Researcher: The target is a DUF1905 domain-containing protein from the Parcubacteria group: MKHFKVTGTIKVFQMEAAWFYIDVPLIKVPKTERRGWGSVPIMATVGKTTWRTSIFPMKKDYYFIPLKKSVRKKEDMFEGDIITISYSVAQ

The starting binder is an antibody Fv: VH: EVKLVESGGGLVQPGGSRKLSCAASGFTFSNYAMAWVRQAPGKGPEWVAFISHDGDLTYYADTVTGRFTISRENAKNTLYLEMSSLRSEDTAMYYCARIFVFDGYTGPMDYWGQGTSVTVSS VL: DVVMTQTPLSLPVSLGDQASISCRSSQSLLNDDGDNALHWYLQKPGQSPKLLIYKASNRFSGVPDRFSGSGSGTDFTLKISRVEAEDLGVYFCSQSLQPPVTFGGGTKLEIK

Co-folded model of the target and the binder:
């Protein structure tokens, strides 16, 4: 099973229900069949927390992993923090 | 107050072209994905097209792929639908709608305009 | 494409009755976050559709609490605990899990 890792800054997309995310460079997007609206399902780990999520396209050749509230609370993560997420493709 | 106002509909001959506009106000337009949805008389809604908040990602229903183009001008708070090679099956009320995206997941069309009517006479 | 099937097509009621509308999808609507990408809309005569319920069970802003949504996976239900005159119209379920976005055939809620 292929394992991936990305390090980056937590960003926020501001809207009524603002979402938090980390950028994923194209070379670190798994080469696998896309689902839904072009996403790649993953199992992600940050610190001691592992959760199911996806890598989503933001724009052409630009991707992100969303950081849901429960994960941010468990790991005490905020906008501007530098974090490392390890991940593998999920089914 | 979120407001979406479509315009540009009307009567058109088969094979013709038409460009619809949707004027948005009451929210930060550049933060939201948008859709066009159509509804033929007496029928349910049919999704037509999607565009991401910055315009870089677009998706189309198979029934319109290659004939319709969704676009946006964020500086003008305006969404567009360019329609070409129109057929009688394209006759419908055309709505623009705002899409709420939850942490990257596409969600509901939370606000809809009043619609603009396109009639393609055969 | 995800096929959305609604029953009944027509639902005659008396004011004050409970109403129940079923929606089934041809595949599971659970996303990777564990949420159902299933939404309910009401279209009153002469109006555009309006959002009622999103992600199966969440009421949209301004929607009265007599509306509730339930279900998961492939089977979903919209309930109206006490029908009022303003609730009359056509109800649609819709999925946003994947393109194309698809809608159910509609359920017309009308007075007996």

Where do they meet?

Modeller: The target's Trp37, on a loop, lies between VH and VL. VH also covers the target's Phe13 to Trp19 and Phe56 to Lys59, while VL reaches Arg52 to Ser54. Structures and outcomes here all come from prediction, not measurement. Numbering is sequential along each chain, and residues without VH or VL are the target's. Each round starts from the template, the best design so far.

Researcher: Assess whether VH Phe100 to Leu with VL Asp32 to Gly damages binding.

Modeller: It does; predicted binding suffers. VL Gly32 gives up a salt bridge to Arg52 and a hydrogen bond to Ser54, and VH Leu100 loses the ring's packing against Met15 and Ala17. Either loss could be responsible.

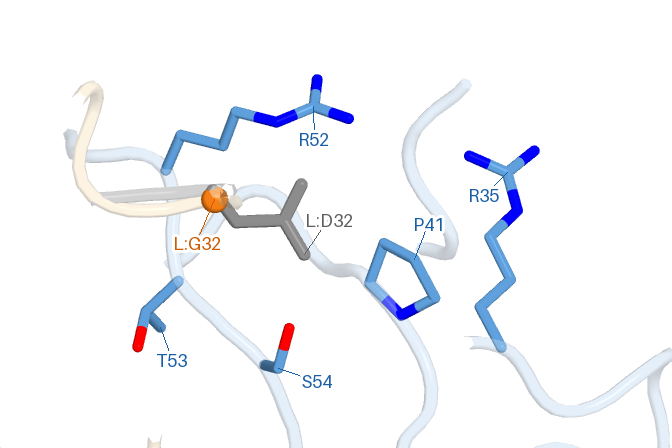
VL Asp32 to Gly, old side chain gray and new orange, with target Arg52, Thr53 and Ser54 in blue. Here and below, any dashes link polar atoms that lie close in one sampled model; the discussion ignores those that don't recur across predictions.

Researcher: Is binding lower or higher after VH His53 to Val and VH Asp56 to Leu?

Modeller: Neither; it is predicted to be essentially the same, so the template stays. VH Val53 lets go of Phe13, and VH Leu56 rests on Lys60 instead of Lys59. The old contacts may be dispensable, or the effects may cancel.

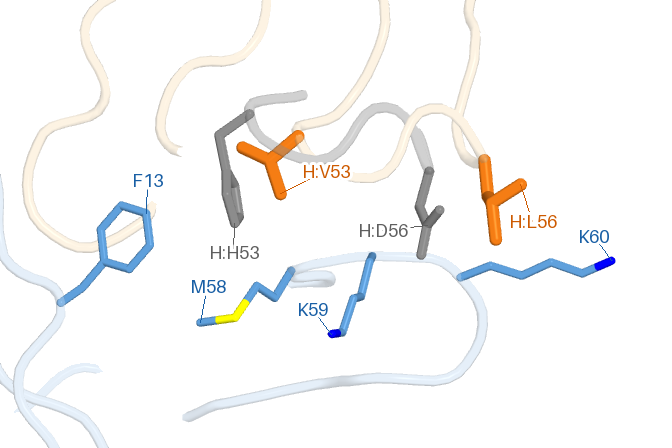
VH His53 to Val and VH Asp56 to Leu, near Phe13, Lys59 and Lys60.

Researcher: Say what VH Asp56 to Ser and VH Val101 to Ile do to the interaction.

Modeller: They tighten the modelled interaction, and both enter the template. VH Ser56 trades contact with Lys59 for packing on Lys60 and a hydrogen bond to its backbone. VH Ile101 lies against Trp19, which the shorter valine only grazes. Either gain may contribute.

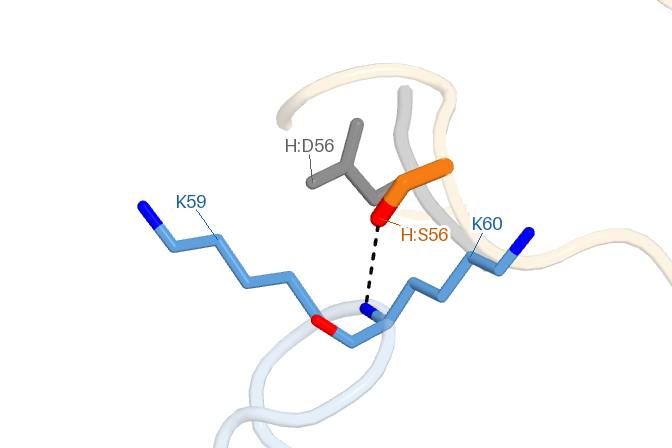
VH Asp56 to Ser, beside Lys59 and Lys60.

Researcher: Is VH Ile101 to Val with VH Asp103 to Ser bad news for binding?

Modeller: Yes, predicted binding falls. Both positions still touch Trp19, so their own contacts explain little. Elsewhere, VH Ser56 loses its hydrogen bond to Lys60, which may matter.

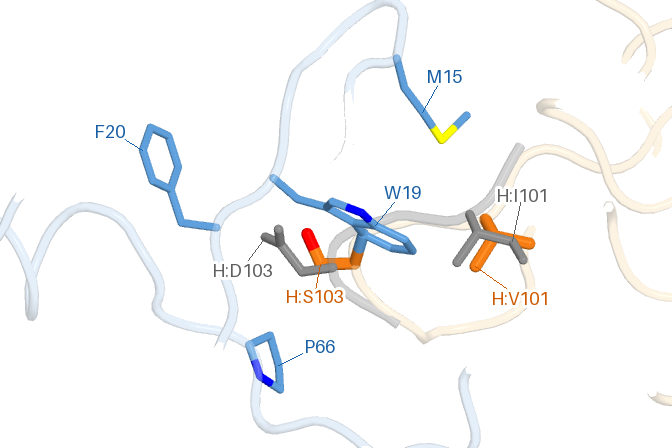
VH Ile101 to Val and VH Asp103 to Ser, near Met15, Trp19 and Pro66.

Researcher: Does VH Phe100 to Gly with VL Ser96 to Phe hurt or help?

Modeller: It hurts predicted binding. VL Phe96 keeps the backbone hydrogen bond to Trp37 and adds packing, but VH Thr106 loses that tryptophan. VH Gly100 gives up Ala17 and may make its loop too flexible.

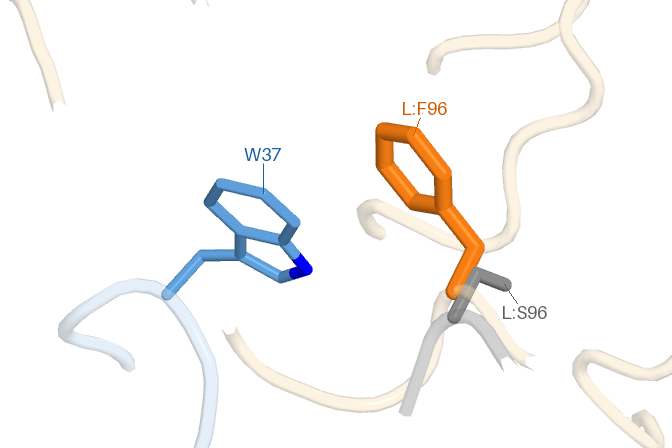
VL Ser96 to Phe, beside Trp37.

Researcher: Assess whether VH Asp54 to Thr with VH Tyr105 to Pro damages binding.

Modeller: It does; computed binding suffers badly. VH Thr54 largely loses the contact with Lys59. VH Pro105 keeps Phe56 and adds Trp37, but proline restricts the backbone and may distort CDR-H3.

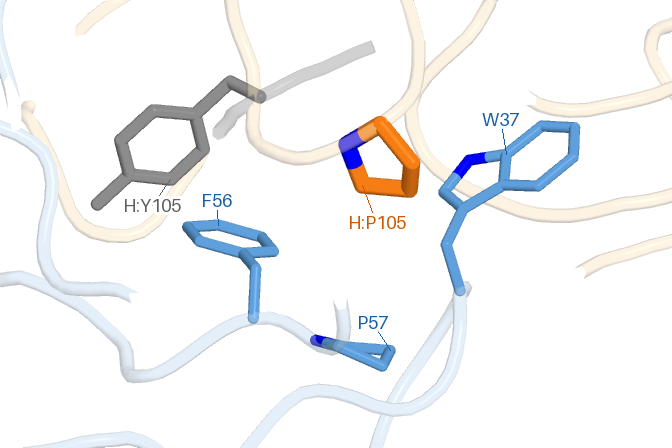
VH Tyr105 to Pro near Trp37, Phe56 and Pro57, with the old binder laid onto the new pose.

Researcher: Is binding lower or higher after VH Ser52 to Ala and VH Gly104 to Ala?

Modeller: Far lower, by prediction. VH Ala52 loses only a faint touch on Met58. VH Ala104 presses against Trp19, Phe56, Phe64 and Pro66, where glycine merely skims the three aromatics. The added contact may reflect crowding, or the loop may need glycine's backbone freedom.

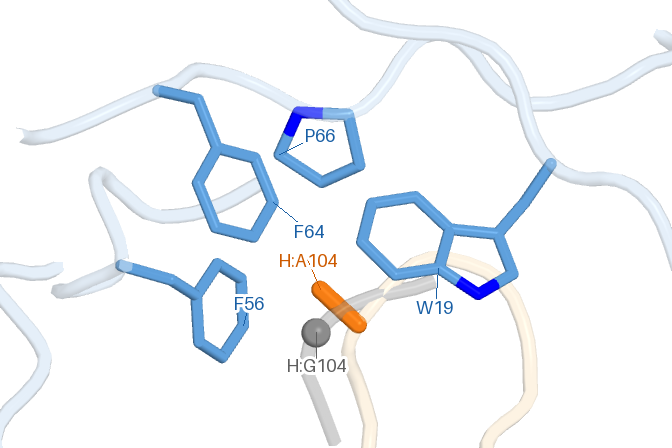
VH Gly104 to Ala, among Trp19, Phe56, Phe64 and Pro66.

Researcher: Say what VH Asp103 to Gly and VL Pro99 to Phe do to the interaction.

Modeller: They greatly loosen the predicted interaction. In the template, VH Asp103 meets Trp19 and VL Pro99 meets Trp37. The variant cannot be placed reliably, so there are no new contacts to interpret.

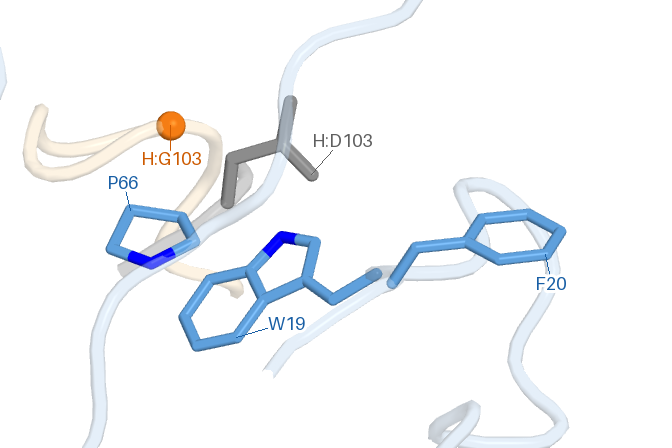
VH Asp103 to Gly, with Trp19, Phe20 and Pro66.

Researcher: Is VH Asp54 to Glu with VH Thr106 to Val bad news?

Modeller: No, it's good news for predicted binding, and both join the template. Their partners remain Lys59 and Trp37, respectively. Glutamate may reach the lysine more comfortably, and valine, with a methyl replacing a hydroxyl, may suit the indole ring better.

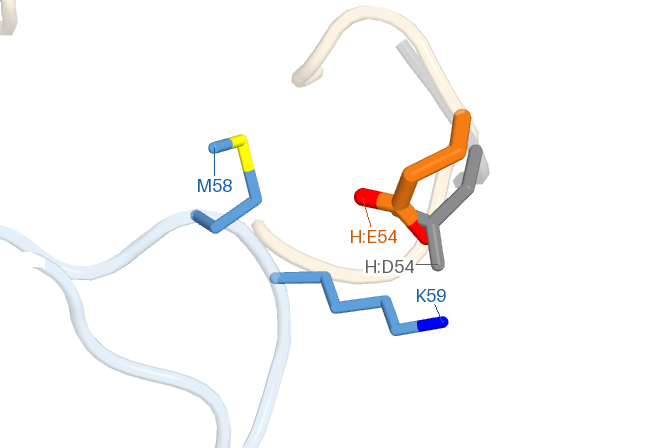
VH Asp54 to Glu, beside Met58 and Lys59.

Researcher: Say whether VH Asn31 to Leu with VH Phe100 to Arg hurts or helps.

Modeller: Neither, in the prediction, and the template stays. VH Leu31 keeps Phe13 but loses the hydrogen bond to Gln14's backbone. VH Arg100 gives up packing on Met15 and Ala17. The contacts don't explain why these losses are tolerated.

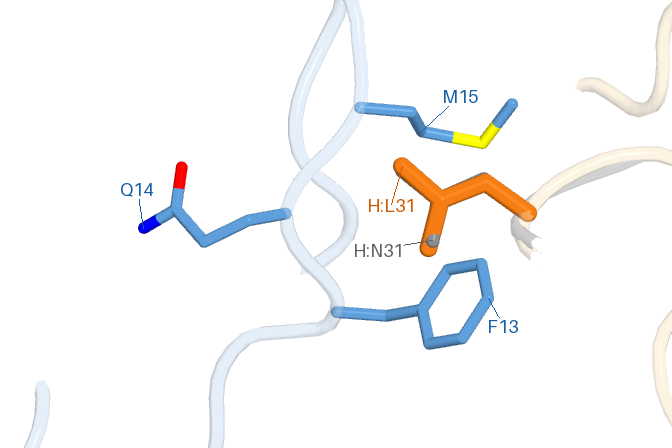
VH Asn31 to Leu, near Phe13, Gln14 and Met15.

Researcher: Assess whether VH Tyr105 to Ile with VH Val106 to Pro damages binding.

Modeller: It does; modelled binding suffers. The two still meet Phe56 and Trp37, but VH Trp47 loses Trp37, and VH Arg98 loses a salt bridge to Glu16. That suggests a shift in the loop disturbs its neighbours.

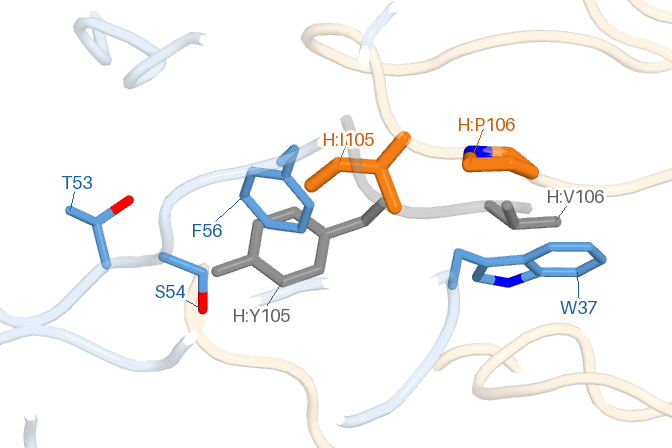
VH Tyr105 to Ile and VH Val106 to Pro, near Trp37 and Phe56.

Researcher: Is binding lower or higher after VH His53 to Leu and VL Pro99 to Tyr?

Modeller: It is predicted to be much lower. VH Leu53 keeps Phe13 but loses Met58, while VL Tyr99 touches Trp37 as proline does. So small a contact change hardly explains the drop; proline may be holding CDR-L3 in shape.

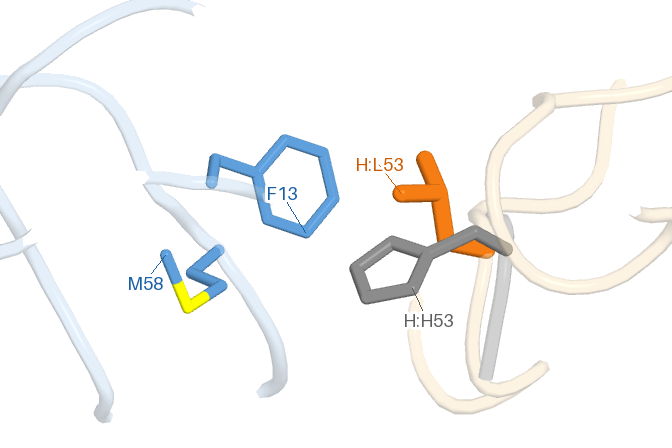
VH His53 to Leu, with Phe13 and Met58.

Researcher: What do VL Gln98 to Trp and VL Pro99 to Phe do to the interaction?

Modeller: They loosen the computed interaction severely. The original pair lies against Gly36 and Trp37, whereas the variant has no trustworthy placement. Every aromatic replacing VL Pro99 accompanies a large drop, which implicates that position, though it never changes alone.

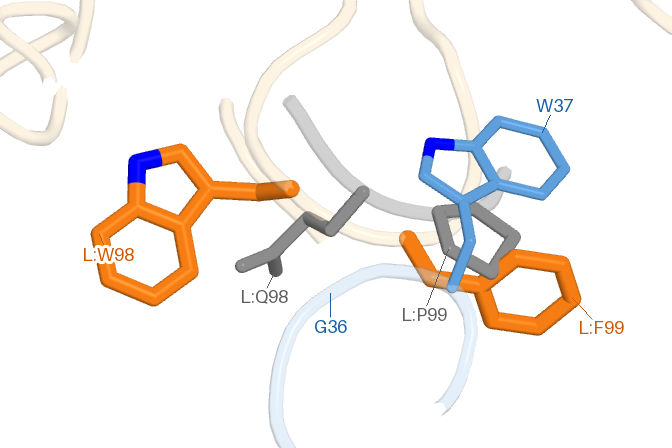
VL Gln98 to Trp and VL Pro99 to Phe near Gly36 and Trp37, with the variant laid onto the earlier pose.

Researcher: Is VH Tyr105 to Arg with VL Asn31 to Gln bad news?

Modeller: No, predicted binding improves, and the template takes both. VH Arg105 keeps the packing on Phe56 and adds a hydrogen bond to Thr53, as suits a long chain with a polar tip. VL Asp32 loses its Arg52 salt bridge but gains a hydrogen bond to Ser54's backbone. VL position 31 has no lasting contact either way, though an indirect effect is possible.

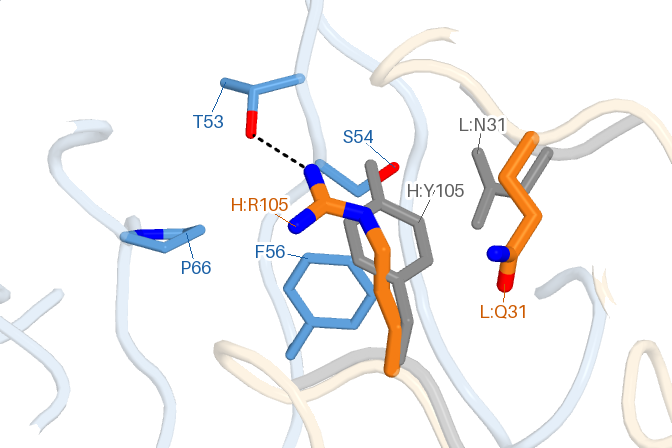
VH Tyr105 to Arg and VL Asn31 to Gln, with Thr53, Ser54 and Phe56.

Researcher: Does VH Leu57 to Met with VH Gly104 to Met hurt or help?

Modeller: It hurts predicted binding greatly. VH Met57 adds Met58 to leucine's contacts. VH Met104 pushes against Trp19, Phe56, Phe64 and their neighbours, while VH Asp103 loses Pro66 and VH Phe100 loses Met15. As with alanine, filling this space seems to spoil the fit.

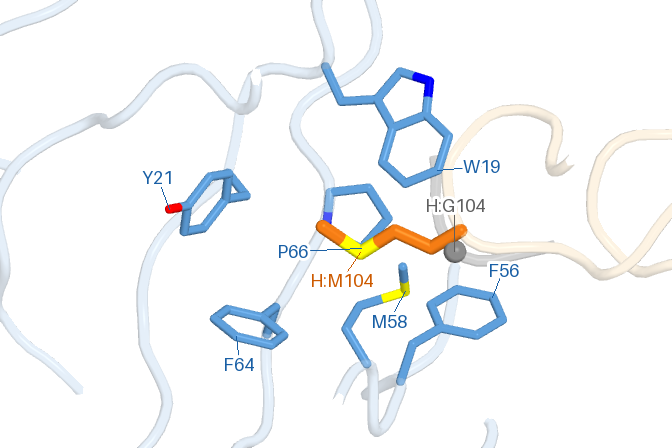
VH Gly104 to Met, among Trp19, Tyr21, Phe56, Met58, Phe64 and Pro66.

Researcher: Assess whether VH Ser52 to Arg with VH Phe100 to Tyr damages binding.

Modeller: It doesn't; predicted binding is stable, and the template is unchanged. VH Arg52 gains a hydrogen bond to Trp37's backbone. VH Tyr100 keeps Met15 and swaps packing on Glu16 and Ala17 for a hydrogen bond to Ala17's backbone. The new bonds may only repay the cost of shedding water.

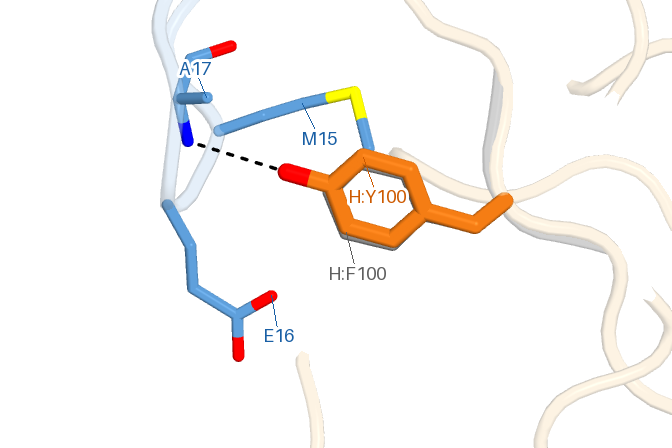
VH Phe100 to Tyr, beside Met15, Glu16 and Ala17.

Researcher: Is binding lower or higher after VH Ile101 to Gln and VL Asp32 to Leu?

Modeller: Lower, as modelled. VH Gln101 loses isoleucine's packing and backbone hydrogen bond with Trp19. VL Leu32 leans on Pro41 and Arg52, but its side chain cannot replace aspartate's hydrogen bonds to Ser54. Each substitution plausibly brings unsuitable polarity to its spot.

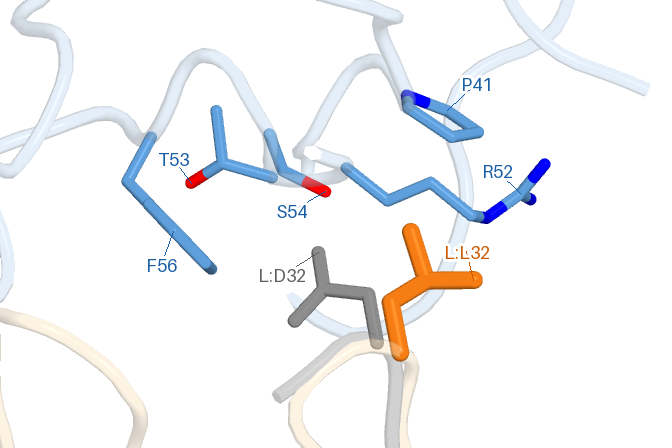
VL Asp32 to Leu, near Pro41, Arg52, Thr53 and Ser54.

Researcher: Say what VH Ser56 to Gln and VL Ser96 to Trp do to the interaction.

Modeller: They loosen the predicted interaction. VH Gln56 keeps the hydrogen bond to Lys60 but shifts its packing to Lys59. VL Trp96 adds packing on Trp37, while VH Ile101 loses its hydrogen bond to Trp19. As with phenylalanine, bulk at VL position 96 may displace CDR-H3.

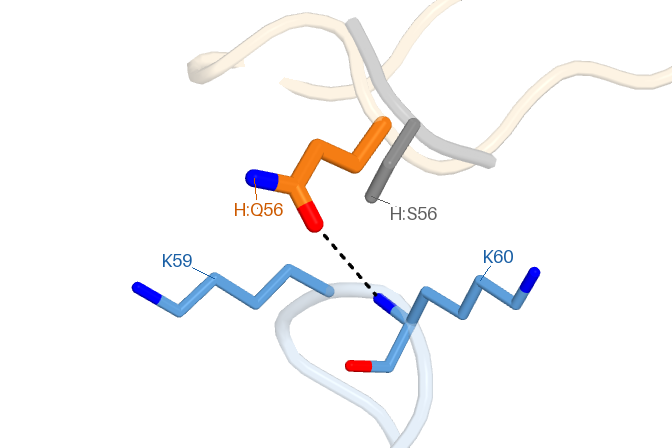
VH Ser56 to Gln, beside Lys59 and Lys60.

Researcher: Which design comes out best?

Modeller: The template that carries VH Asp54 to Glu, VH Asp56 to Ser, VH Val101 to Ile, VH Tyr105 to Arg, VH Thr106 to Val and VL Asn31 to Gln. It is predicted to bind far better than the start, with a confidently modelled interface: VH: EVKLVESGGGLVQPGGSRKLSCAASGFTFSNYAMAWVRQAPGKGPEWVAFISHEGSLTYYADTVTGRFTISRENAKNTLYLEMSSLRSEDTAMYYCARIFIFDGRVGPMDYWGQGTSVTVSS VL: DVVMTQTPLSLPVSLGDQASISCRSSQSLLQDDGDNALHWYLQKPGQSPKLLIYKASNRFSGVPDRFSGSGSGTDFTLKISRVEAEDLGVYFCSQSLQPPVTFGGGTKLEIK

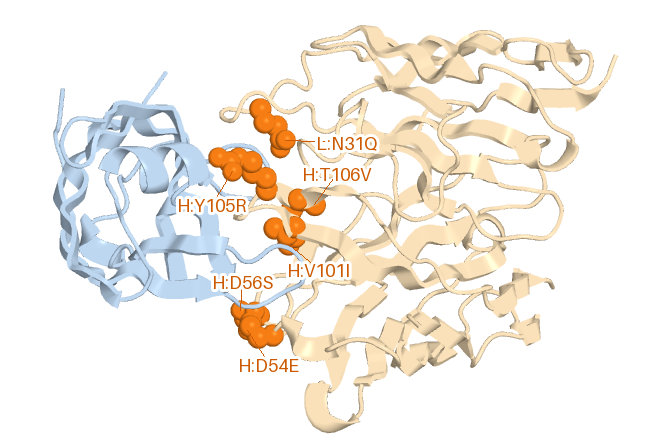
The final complex, target pale blue and binder pale orange, with side chains that differ from the start as orange spheres.

Researcher: What does this target want from a binder?

Modeller: The substitutions come in pairs, so each preference is an inference. The predictions favor enclosing Trp37 with the aromatics VH Trp47, VH Phe50 and VH Tyr59, alongside compact VH Val106, VL Ser96 and VL Pro99. They favor hydrophobic VH Ile101 on Trp19, acidic VH Glu54 by Lys59 and small, polar VH Ser56 by Lys60. Along Thr53 to Phe56, they favor hydrogen bonding from VL Asp32 and from VH Arg105, which also supplies packing.

VH positions 31 and 100 appear to tolerate some change. The predictions disfavor any side chain at VH Gly104, proline at VH 105 or 106, aromatics at VL 96 or 99, and removing the aspartates at VL 32 or VH 103. Extra contact alone does not reliably improve predicted binding here.